# Minibinder variants against the AGL70 K-box domain

The target is the K-box domain of Agamous-like MADS-box protein AGL70 from Arabidopsis thaliana.

Target sequence: ALDLAEKIRNYLPHKELLEIVQSKLEESNVDNVSVDSLISMEEQLETALSVIRAKKTELMMEDMKSLQEREKLLIEENQILASQVGKKTFL

Starting binder: DDDGDSDNDRKYRIIDQMYDTVLDILYFVRRLRRVLWRIIELGPGEGYRDNDREMERIARRIRRLFRVLNRLSRRL

Predicted complex (target, then binder):
């Protein structure tokens, strides 16, 4: 499976569009900016937010799965330790 | 997996900062559209120079935010 950094890089395809937006703003004088280009830019930025939110959710779900697996291992370890204490008590 | 855990925590924090940065960019792009719409509605005469300067200020702010976003993306 791809690591998280590679997944994020693959899911930010609008980075090129954000760079185009940046280039247009660096080019402006305000006369070069149109309402239609700003509406398009807003839509692309809203898509970027959705992609980043999805990645955050994926990270949180992976963290929760990892914590659940760790909890299972700790419960198993505690059961083994409890068994060892019980054996000591039986002398 | 100490390095693995620290690396994931760093990337999680960077993702949050990228989200906030894109959200800020969207806010200023929306402001820019509102100012431009005002210029179109009012025509070039009334308040035109003040709106033009405000558009330039907003554009500079957006440009700085994209630099932040690019730095965050490279750290990721």
């Amino acid at each position: 499976a791809l690591d998280l950094a590679e997944k994020i890089r693959n899911y930010l395809p609008h980075k090129e569009l954000l760079e185009i937006v940046q280039s247009k703003l660096e080019e402006s004088n305000v006369d070069n900016v149109s309402v239609d280009s700003l509406i398009s830019m807003e839509e692309q930025l809203e898509t970027a937010l959705s992609v980043i939110r999805a990645k955050k959710t994926e990270l949180m779900m992976e963290d929760m799965k990892s914590l659940q697996e760790r909890e299972k291992l700790l419960i198993e370890e505690n059961q083994i330790l409890a068994s060892q204490v019980g054996k000591k008590t039986f002398l | 997996d100490d390095d693995g855990d620290s690396d994931n925590d760093r990337k999680y924090r960077i993702i949050d900062q990228m989200y906030d940065t894109v959200l800020d960019i969207l806010y200023f792009v929306r402001r820019l559209r509102r100012v431009l719409w005002r210029i179109i509605e009012l025509g070039p005469g009334e308040g035109y120079r003040d709106n033009d300067r405000e558009m330039e200020r907003i554009a500079r702010r957006i440009r700085r935010l994209f630099r932040v976003l690019n730095r965050l993306s490279r750290r990721l």

All structures and outcomes here are computational predictions, untested by experiment.

## Round 1

The binder takes three mutations: valine 22 to asparagine, isoleucine 40 to tyrosine and leucine 76 to valine. Val22 rests on target Leu49, while the others only graze the target. The variant ranks about level with the start, which remains the current lead. Asn22 hydrogen-bonds to the target's Leu45 backbone, perhaps offsetting the cost of a polar group among hydrophobic ones. Tyr40 meets target Val35, and Val76 makes no lasting contact.

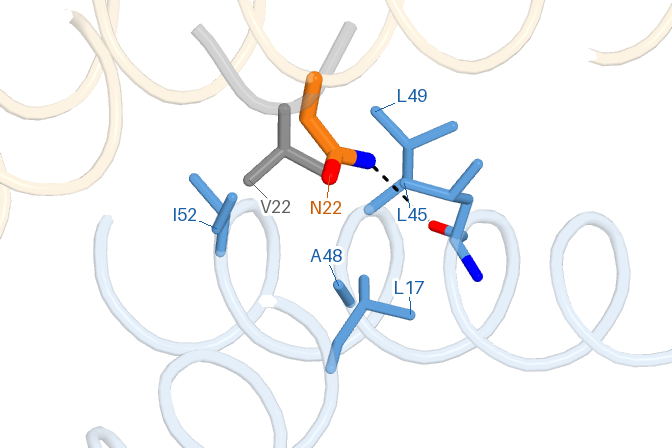
Binder valine 22 (gray) to asparagine (orange), with target Leu45, Leu49 and Ile52 (blue). In every panel, a dashed line is a polar contact in that particular model; the text goes by what most predictions agree on, which may be fewer bonds.

## Round 2

Mutating phenylalanine 66 to isoleucine removes a ring that lies against target Leu18 and Val21. The ranking barely moves, and the mutation is dropped. Ile66 touches target Gln22 and Leu25 instead, apparently an even trade.

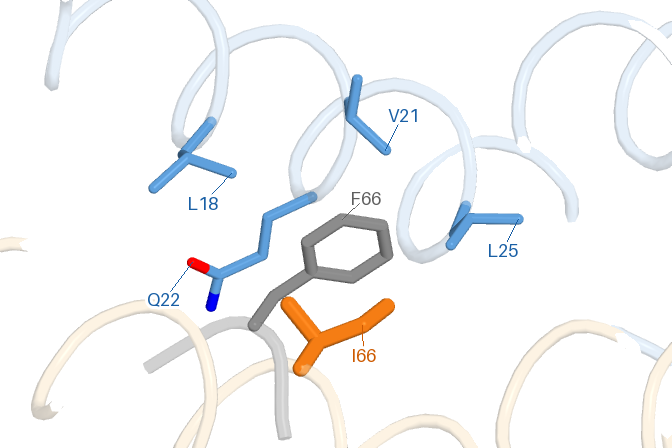
Phenylalanine 66 to isoleucine, with target Leu18, Val21, Gln22 and Leu25.

## Round 3

The same ring, on target Leu18 and Val21, is replaced by mutating phenylalanine 66 to leucine. This gives a comparable predicted binder, so the current lead stands. The pose shifts and Leu66 reaches target Leu12 and His14, suggesting that this helix is not firmly positioned.

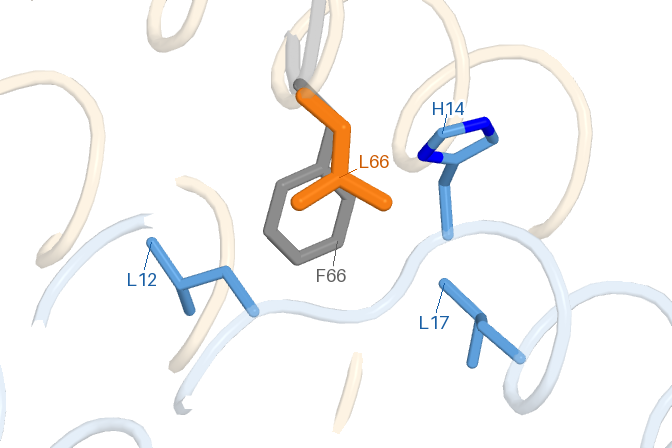
Phenylalanine 66 to leucine near target Leu12 and His14, with the old binder overlaid on the new pose.

## Round 4

This round combines tyrosine 12 to isoleucine, isoleucine 15 to leucine and tryptophan 37 to isoleucine. Tyr12 covers target Lys56, Leu59 and Met60, Ile15 touches target Ile8 and Lys56, and Trp37 has no regular partner.

The variant is a better predicted binder and becomes the current lead. Ile12 keeps the tyrosine's partners, Leu15 settles against target Ile52, Lys55 and Lys56, and Ile37 brushes target Val35. These aliphatic shapes may better fit a surface of hydrophobic residues and lysine stems, although no single mutation can be credited.

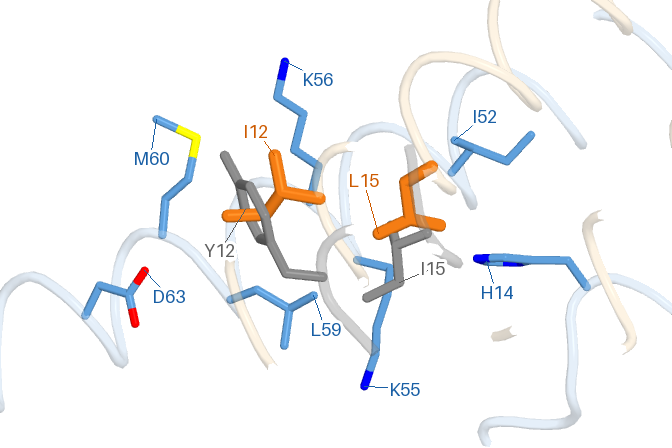
Tyrosine 12 to isoleucine and isoleucine 15 to leucine, with target Ile52, Lys56 and Leu59.

## Round 5

The mutations are leucine 15 to valine, tyrosine 19 to isoleucine, valine 22 to asparagine and leucine 26 to arginine. The original residues line the target helix from Glu42 to Lys56. With the rank essentially unchanged, none is kept. Position 19 loses its hydrogen bond to target Arg53, but Asn22 bonds to target His14 and Arg26 forms a salt bridge with target Glu46, which may compensate.

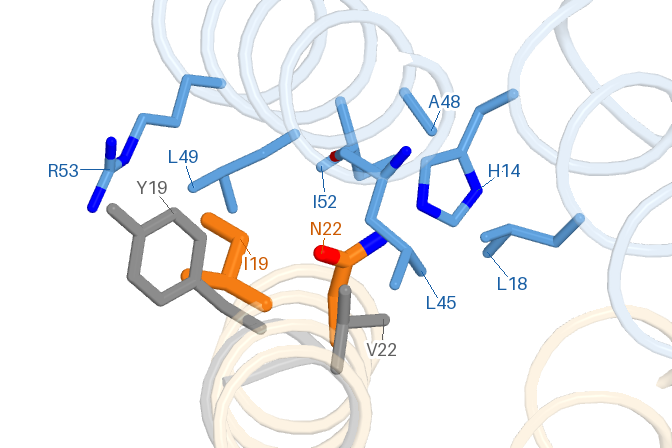
Valine 22 to asparagine and tyrosine 19 to isoleucine, with target His14, Leu49 and Arg53.

## Round 6

Leucine 23 to alanine, leucine 32 to methionine and methionine 55 to phenylalanine alter residues touching target Leu49, Leu38 and Val30, respectively. The result ranks alongside the current lead and is set aside. Met32 keeps its partner and Phe55 spreads over target Asn29, Val30 and Val33. Looser packing at Ala23 and lost contacts at binder Ile62 and Phe66 may cancel that gain.

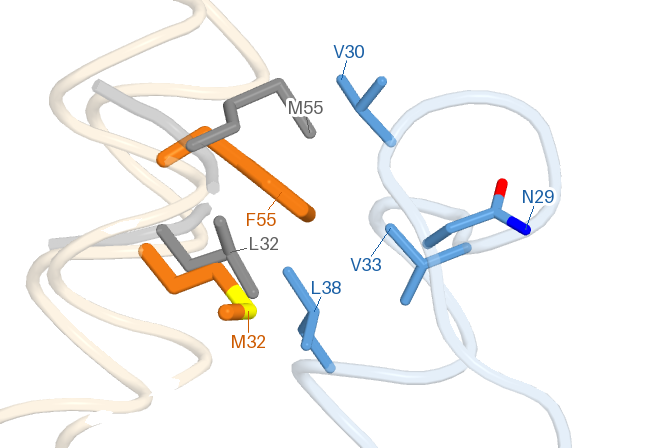
Methionine 55 to phenylalanine and leucine 32 to methionine, with target Val30, Val33 and Leu38.

## Round 7

Next come isoleucine 25 to tryptophan, leucine 26 to asparagine, glutamate 56 to tyrosine and asparagine 70 to histidine. Ile25 and Leu26 share target Leu45, and the others make only glancing contact. The variant ranks much the same and is not retained. In a shifted pose, Trp25 reaches target Pro13 and Tyr56 meets target Gln22 and Leu25, possibly balancing a lost salt bridge between binder Arg30 and target Glu42.

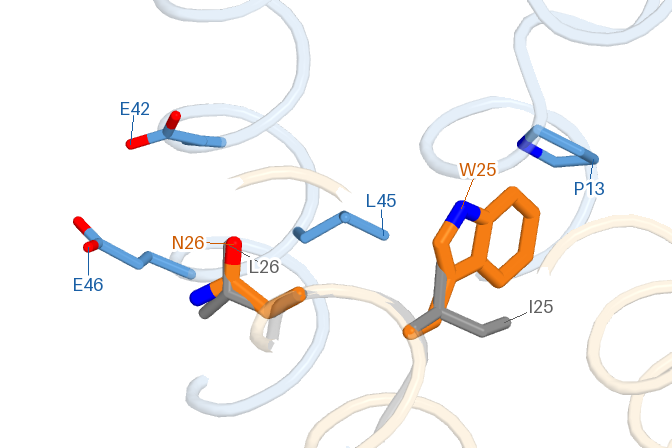
Leucine 26 to asparagine and isoleucine 25 to tryptophan near target Pro13 and Leu45, with the old binder overlaid on the new pose.

## Round 8

The second helix receives phenylalanine 66 to leucine, leucine 69 to tyrosine and asparagine 70 to arginine. Phe66 contacts target Val21 and Gln22, Leu69 contacts target Leu18, and Asn70 skims target Gln22. Predicted binding is similar, leaving the current lead in place. Tyr69 adds a hydrogen bond to target His14, while Leu66 stays packed and Arg70 remains peripheral. The contacts do not explain the lack of benefit.

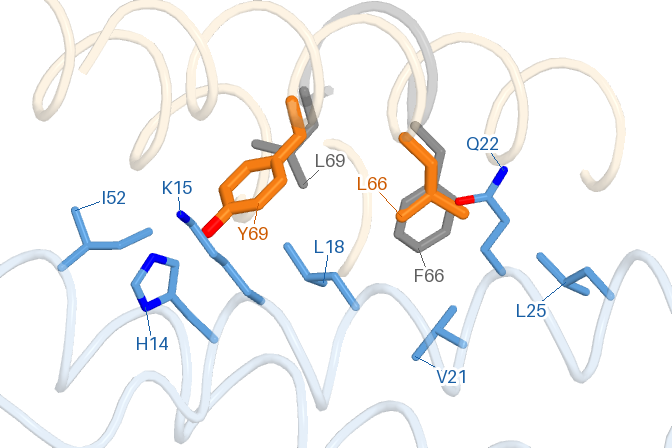
Phenylalanine 66 to leucine and leucine 69 to tyrosine, with target His14, Leu18 and Gln22.

## Round 9

This variant carries asparagine 8 to arginine, arginine 33 to tyrosine, methionine 55 to tryptophan and phenylalanine 66 to histidine. Asn8 hydrogen-bonds to target Leu59, Glu62 and Asp63, and Arg33 forms a salt bridge with target Glu42. Met55 touches target Val30, and Phe66 target Val21 and Gln22.

It is a far poorer predicted binder and is discarded. The pose shifts, His66 disengages, and Tyr33 trades the salt bridge for hydrogen bonds and contact with target Leu4, Ala5 and Ile8. Arg8 pairs with target Asp63, and Trp55 reaches target Leu25 and Leu38. Added bulk and lost anchors may together displace the binder, but their effects cannot be separated.

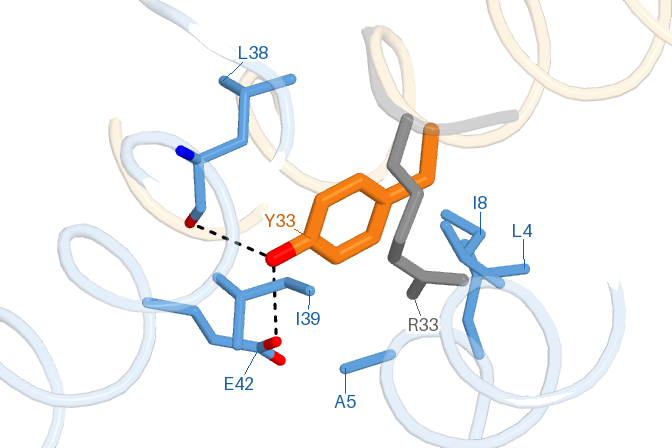
Arginine 33 to tyrosine near target Leu4, Leu38 and Glu42, with the old binder overlaid on the new pose.

## Round 10

Aspartate 1 to asparagine accompanies leucine 23 to alanine, methionine 55 to phenylalanine and leucine 69 to tyrosine. Asp1 has no regular partner, and the others touch target Leu49, Val30 and Leu18, respectively.

The combination ranks higher and becomes the current lead. Phe55 covers target Asn29, Val30 and Val33, and Tyr69 spans target His14 and Leu18, while Asn1 and Ala23 make little or no contact. Neither ring brought a gain in its earlier combination (rounds 6 and 8), so their broader packing may help only jointly.

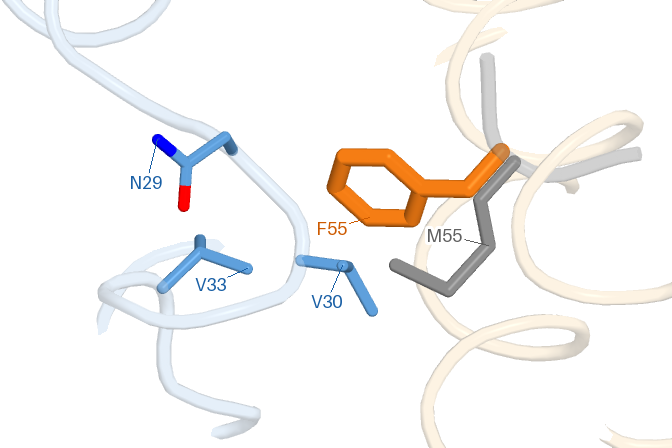
Methionine 55 to phenylalanine, with target Asn29, Val30 and Val33.

## Round 11

The mutations are glycine 47 to asparagine, asparagine 51 to aspartate, asparagine 70 to glutamine and serine 73 to alanine. Only Asn70 and Ser73 engage the target, hydrogen-bonding to its Gln22 and Lys15, respectively. The rank holds steady, as does the current lead. Gln70 preserves its bond, whereas Ala73 cannot, suggesting that the serine's bond matters little.

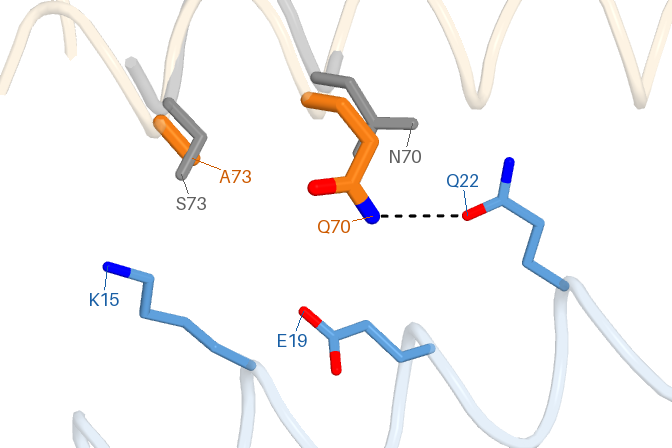
Asparagine 70 to glutamine and serine 73 to alanine, with target Lys15 and Gln22.

## Round 12

Aspartate 5 to serine and serine 6 to aspartate join phenylalanine 66 to leucine and serine 73 to aspartate. Asp5 bonds to target Ser66, Ser73 bonds to target Lys15, and Phe66 covers target Leu18, Val21 and Gln22. The variant ranks slightly lower and is dropped. Asp73 gains a salt bridge to target Lys15, perhaps outweighed as Ser5 loses the hydrogen bond and Leu66 leaves target Val21. Position 6 stays unengaged.

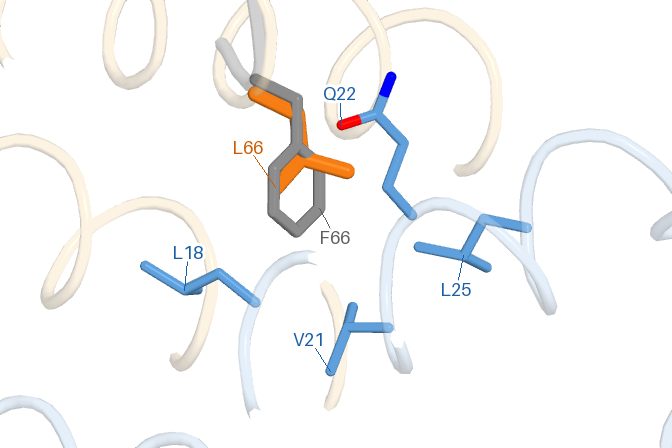
Phenylalanine 66 to leucine, with target Leu18, Val21 and Gln22.

## Round 13

This round tests tyrosine 19 to tryptophan, phenylalanine 55 to methionine, phenylalanine 66 to leucine and tyrosine 69 to phenylalanine. Tyr19 bonds to target Arg53, Phe55 covers the target loop around Val30, and the other two share target Leu18.

A poorer predicted binder results, and the current lead stays. Trp19 bonds to the target's Leu49 backbone instead. Met55 retains only target Val30, Leu66 loses target Val21, and Phe69 loses target His14. Thinner packing along the binder's second helix is a plausible cause.

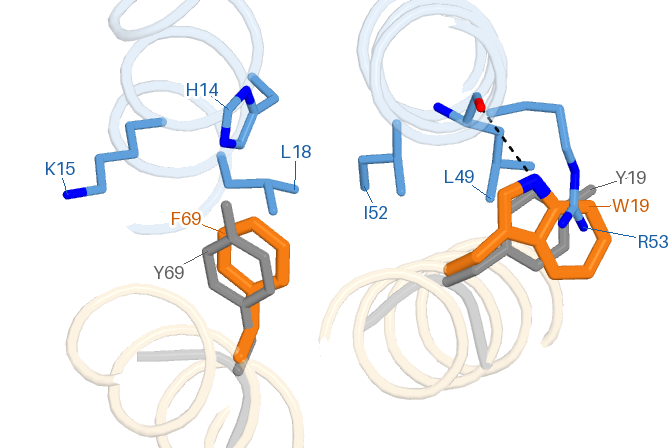
Tyrosine 19 to tryptophan and tyrosine 69 to phenylalanine, with target His14, Leu18, Leu49 and Arg53.

## Round 14

Arginine 49 to glutamate, arginine 53 to aspartate and asparagine 70 to aspartate make the binder more acidic. Of the original residues, only Asn70 has a partner, target Gln22. The variant ranks about equally and is not adopted. Asp70 keeps that hydrogen bond, and the reversed charges stay off the interface, probably explaining the tolerance.

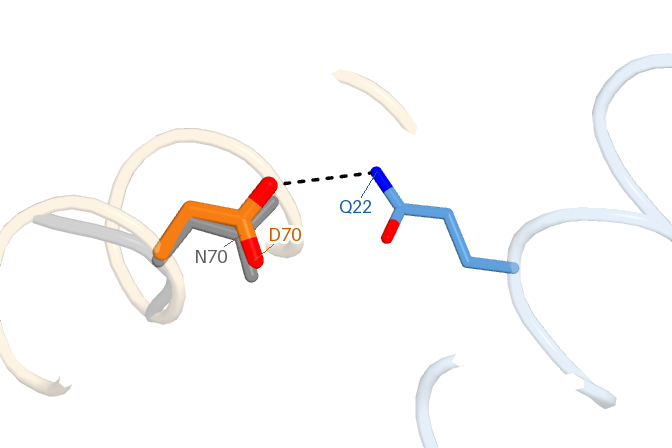
Asparagine 70 to aspartate, with target Gln22.

## Round 15

Aspartate 5 to valine replaces a residue that bonds to target Ser66 and sits near the like-charged target Asp63. No clear change in rank follows, so the aspartate stays. Val5 merely brushes both, and relief of repulsion may offset the lost bond.

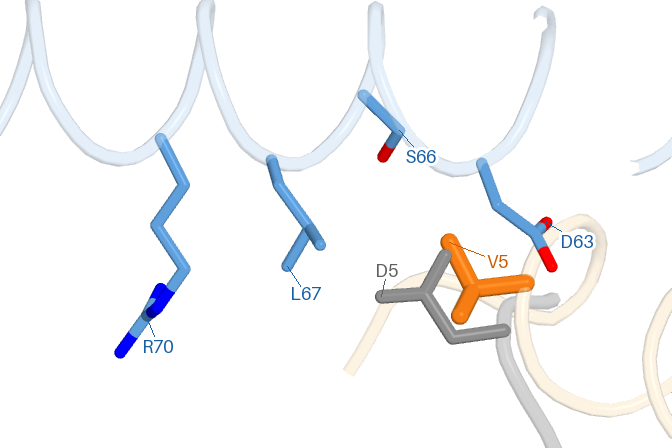
Aspartate 5 to valine, with target Asp63 and Ser66.

## Round 16

Alanine 59 to leucine enlarges a binder residue with no lasting target contact. The variant is a slightly better predicted binder and becomes the current lead. The new leucine reaches target Leu25, and binder Arg63 gains backbone hydrogen bonds to target Leu25 and Glu26, plus a salt bridge to the latter. The longer side chain probably fills a gap and steadies this helix.

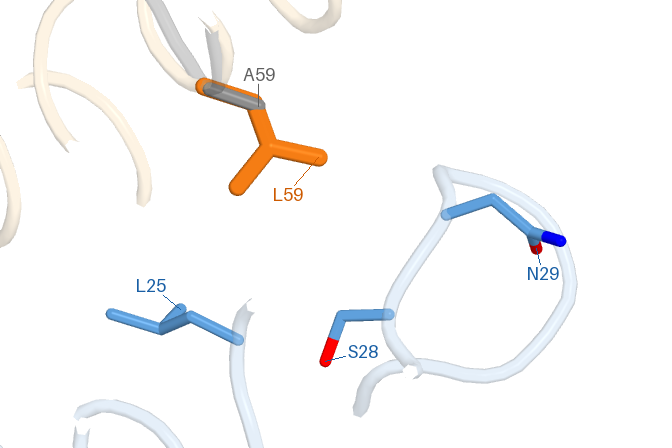
Alanine 59 to leucine, with target Leu25, Ser28 and Asn29.

## Final design and target preferences

The best design carries the mutations of rounds 4, 10 and 16. It ranks far higher than the start, and its interface is predicted with confidence.

Final binder: NDDGDSDNDRKIRILDQMYDTVADILYFVRRLRRVLIRIIELGPGEGYRDNDREFERILRRIRRLFRVYNRLSRRL

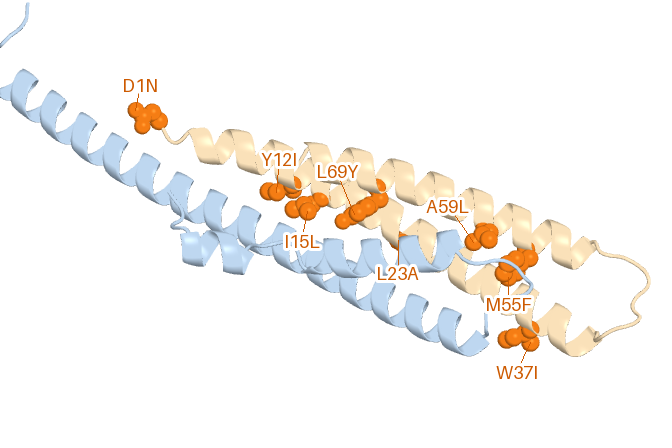
The final complex, with the target pale blue, the binder pale orange and side chains that differ from the start as orange spheres.

On the binder's first helix, the predictions favor aliphatic residues at 12, 15, 22, 25, 26, 29, 32 and 36, plus Tyr19, along the target from Val33 to Met60, although some combinations tolerate polar residues at 22 and 26. Polar contacts flank this stripe: binder Asn8 with target Glu62 and Asp63, binder Asp16 with target Lys56, and binder Arg30 and Arg33 with target Glu42.

On the second helix, they favor phenylalanine at 55 over the target's Val30 loop together with tyrosine at 69 near target Leu18, leucine at 59 against target Leu25, and a hydrophobic residue at 66. Charge away from the interface appears to matter little. The changes to avoid, each seen only alongside other mutations, are thinning several second-helix contacts at once and combining bulky rings at 33 and 55 with a polar residue at 66.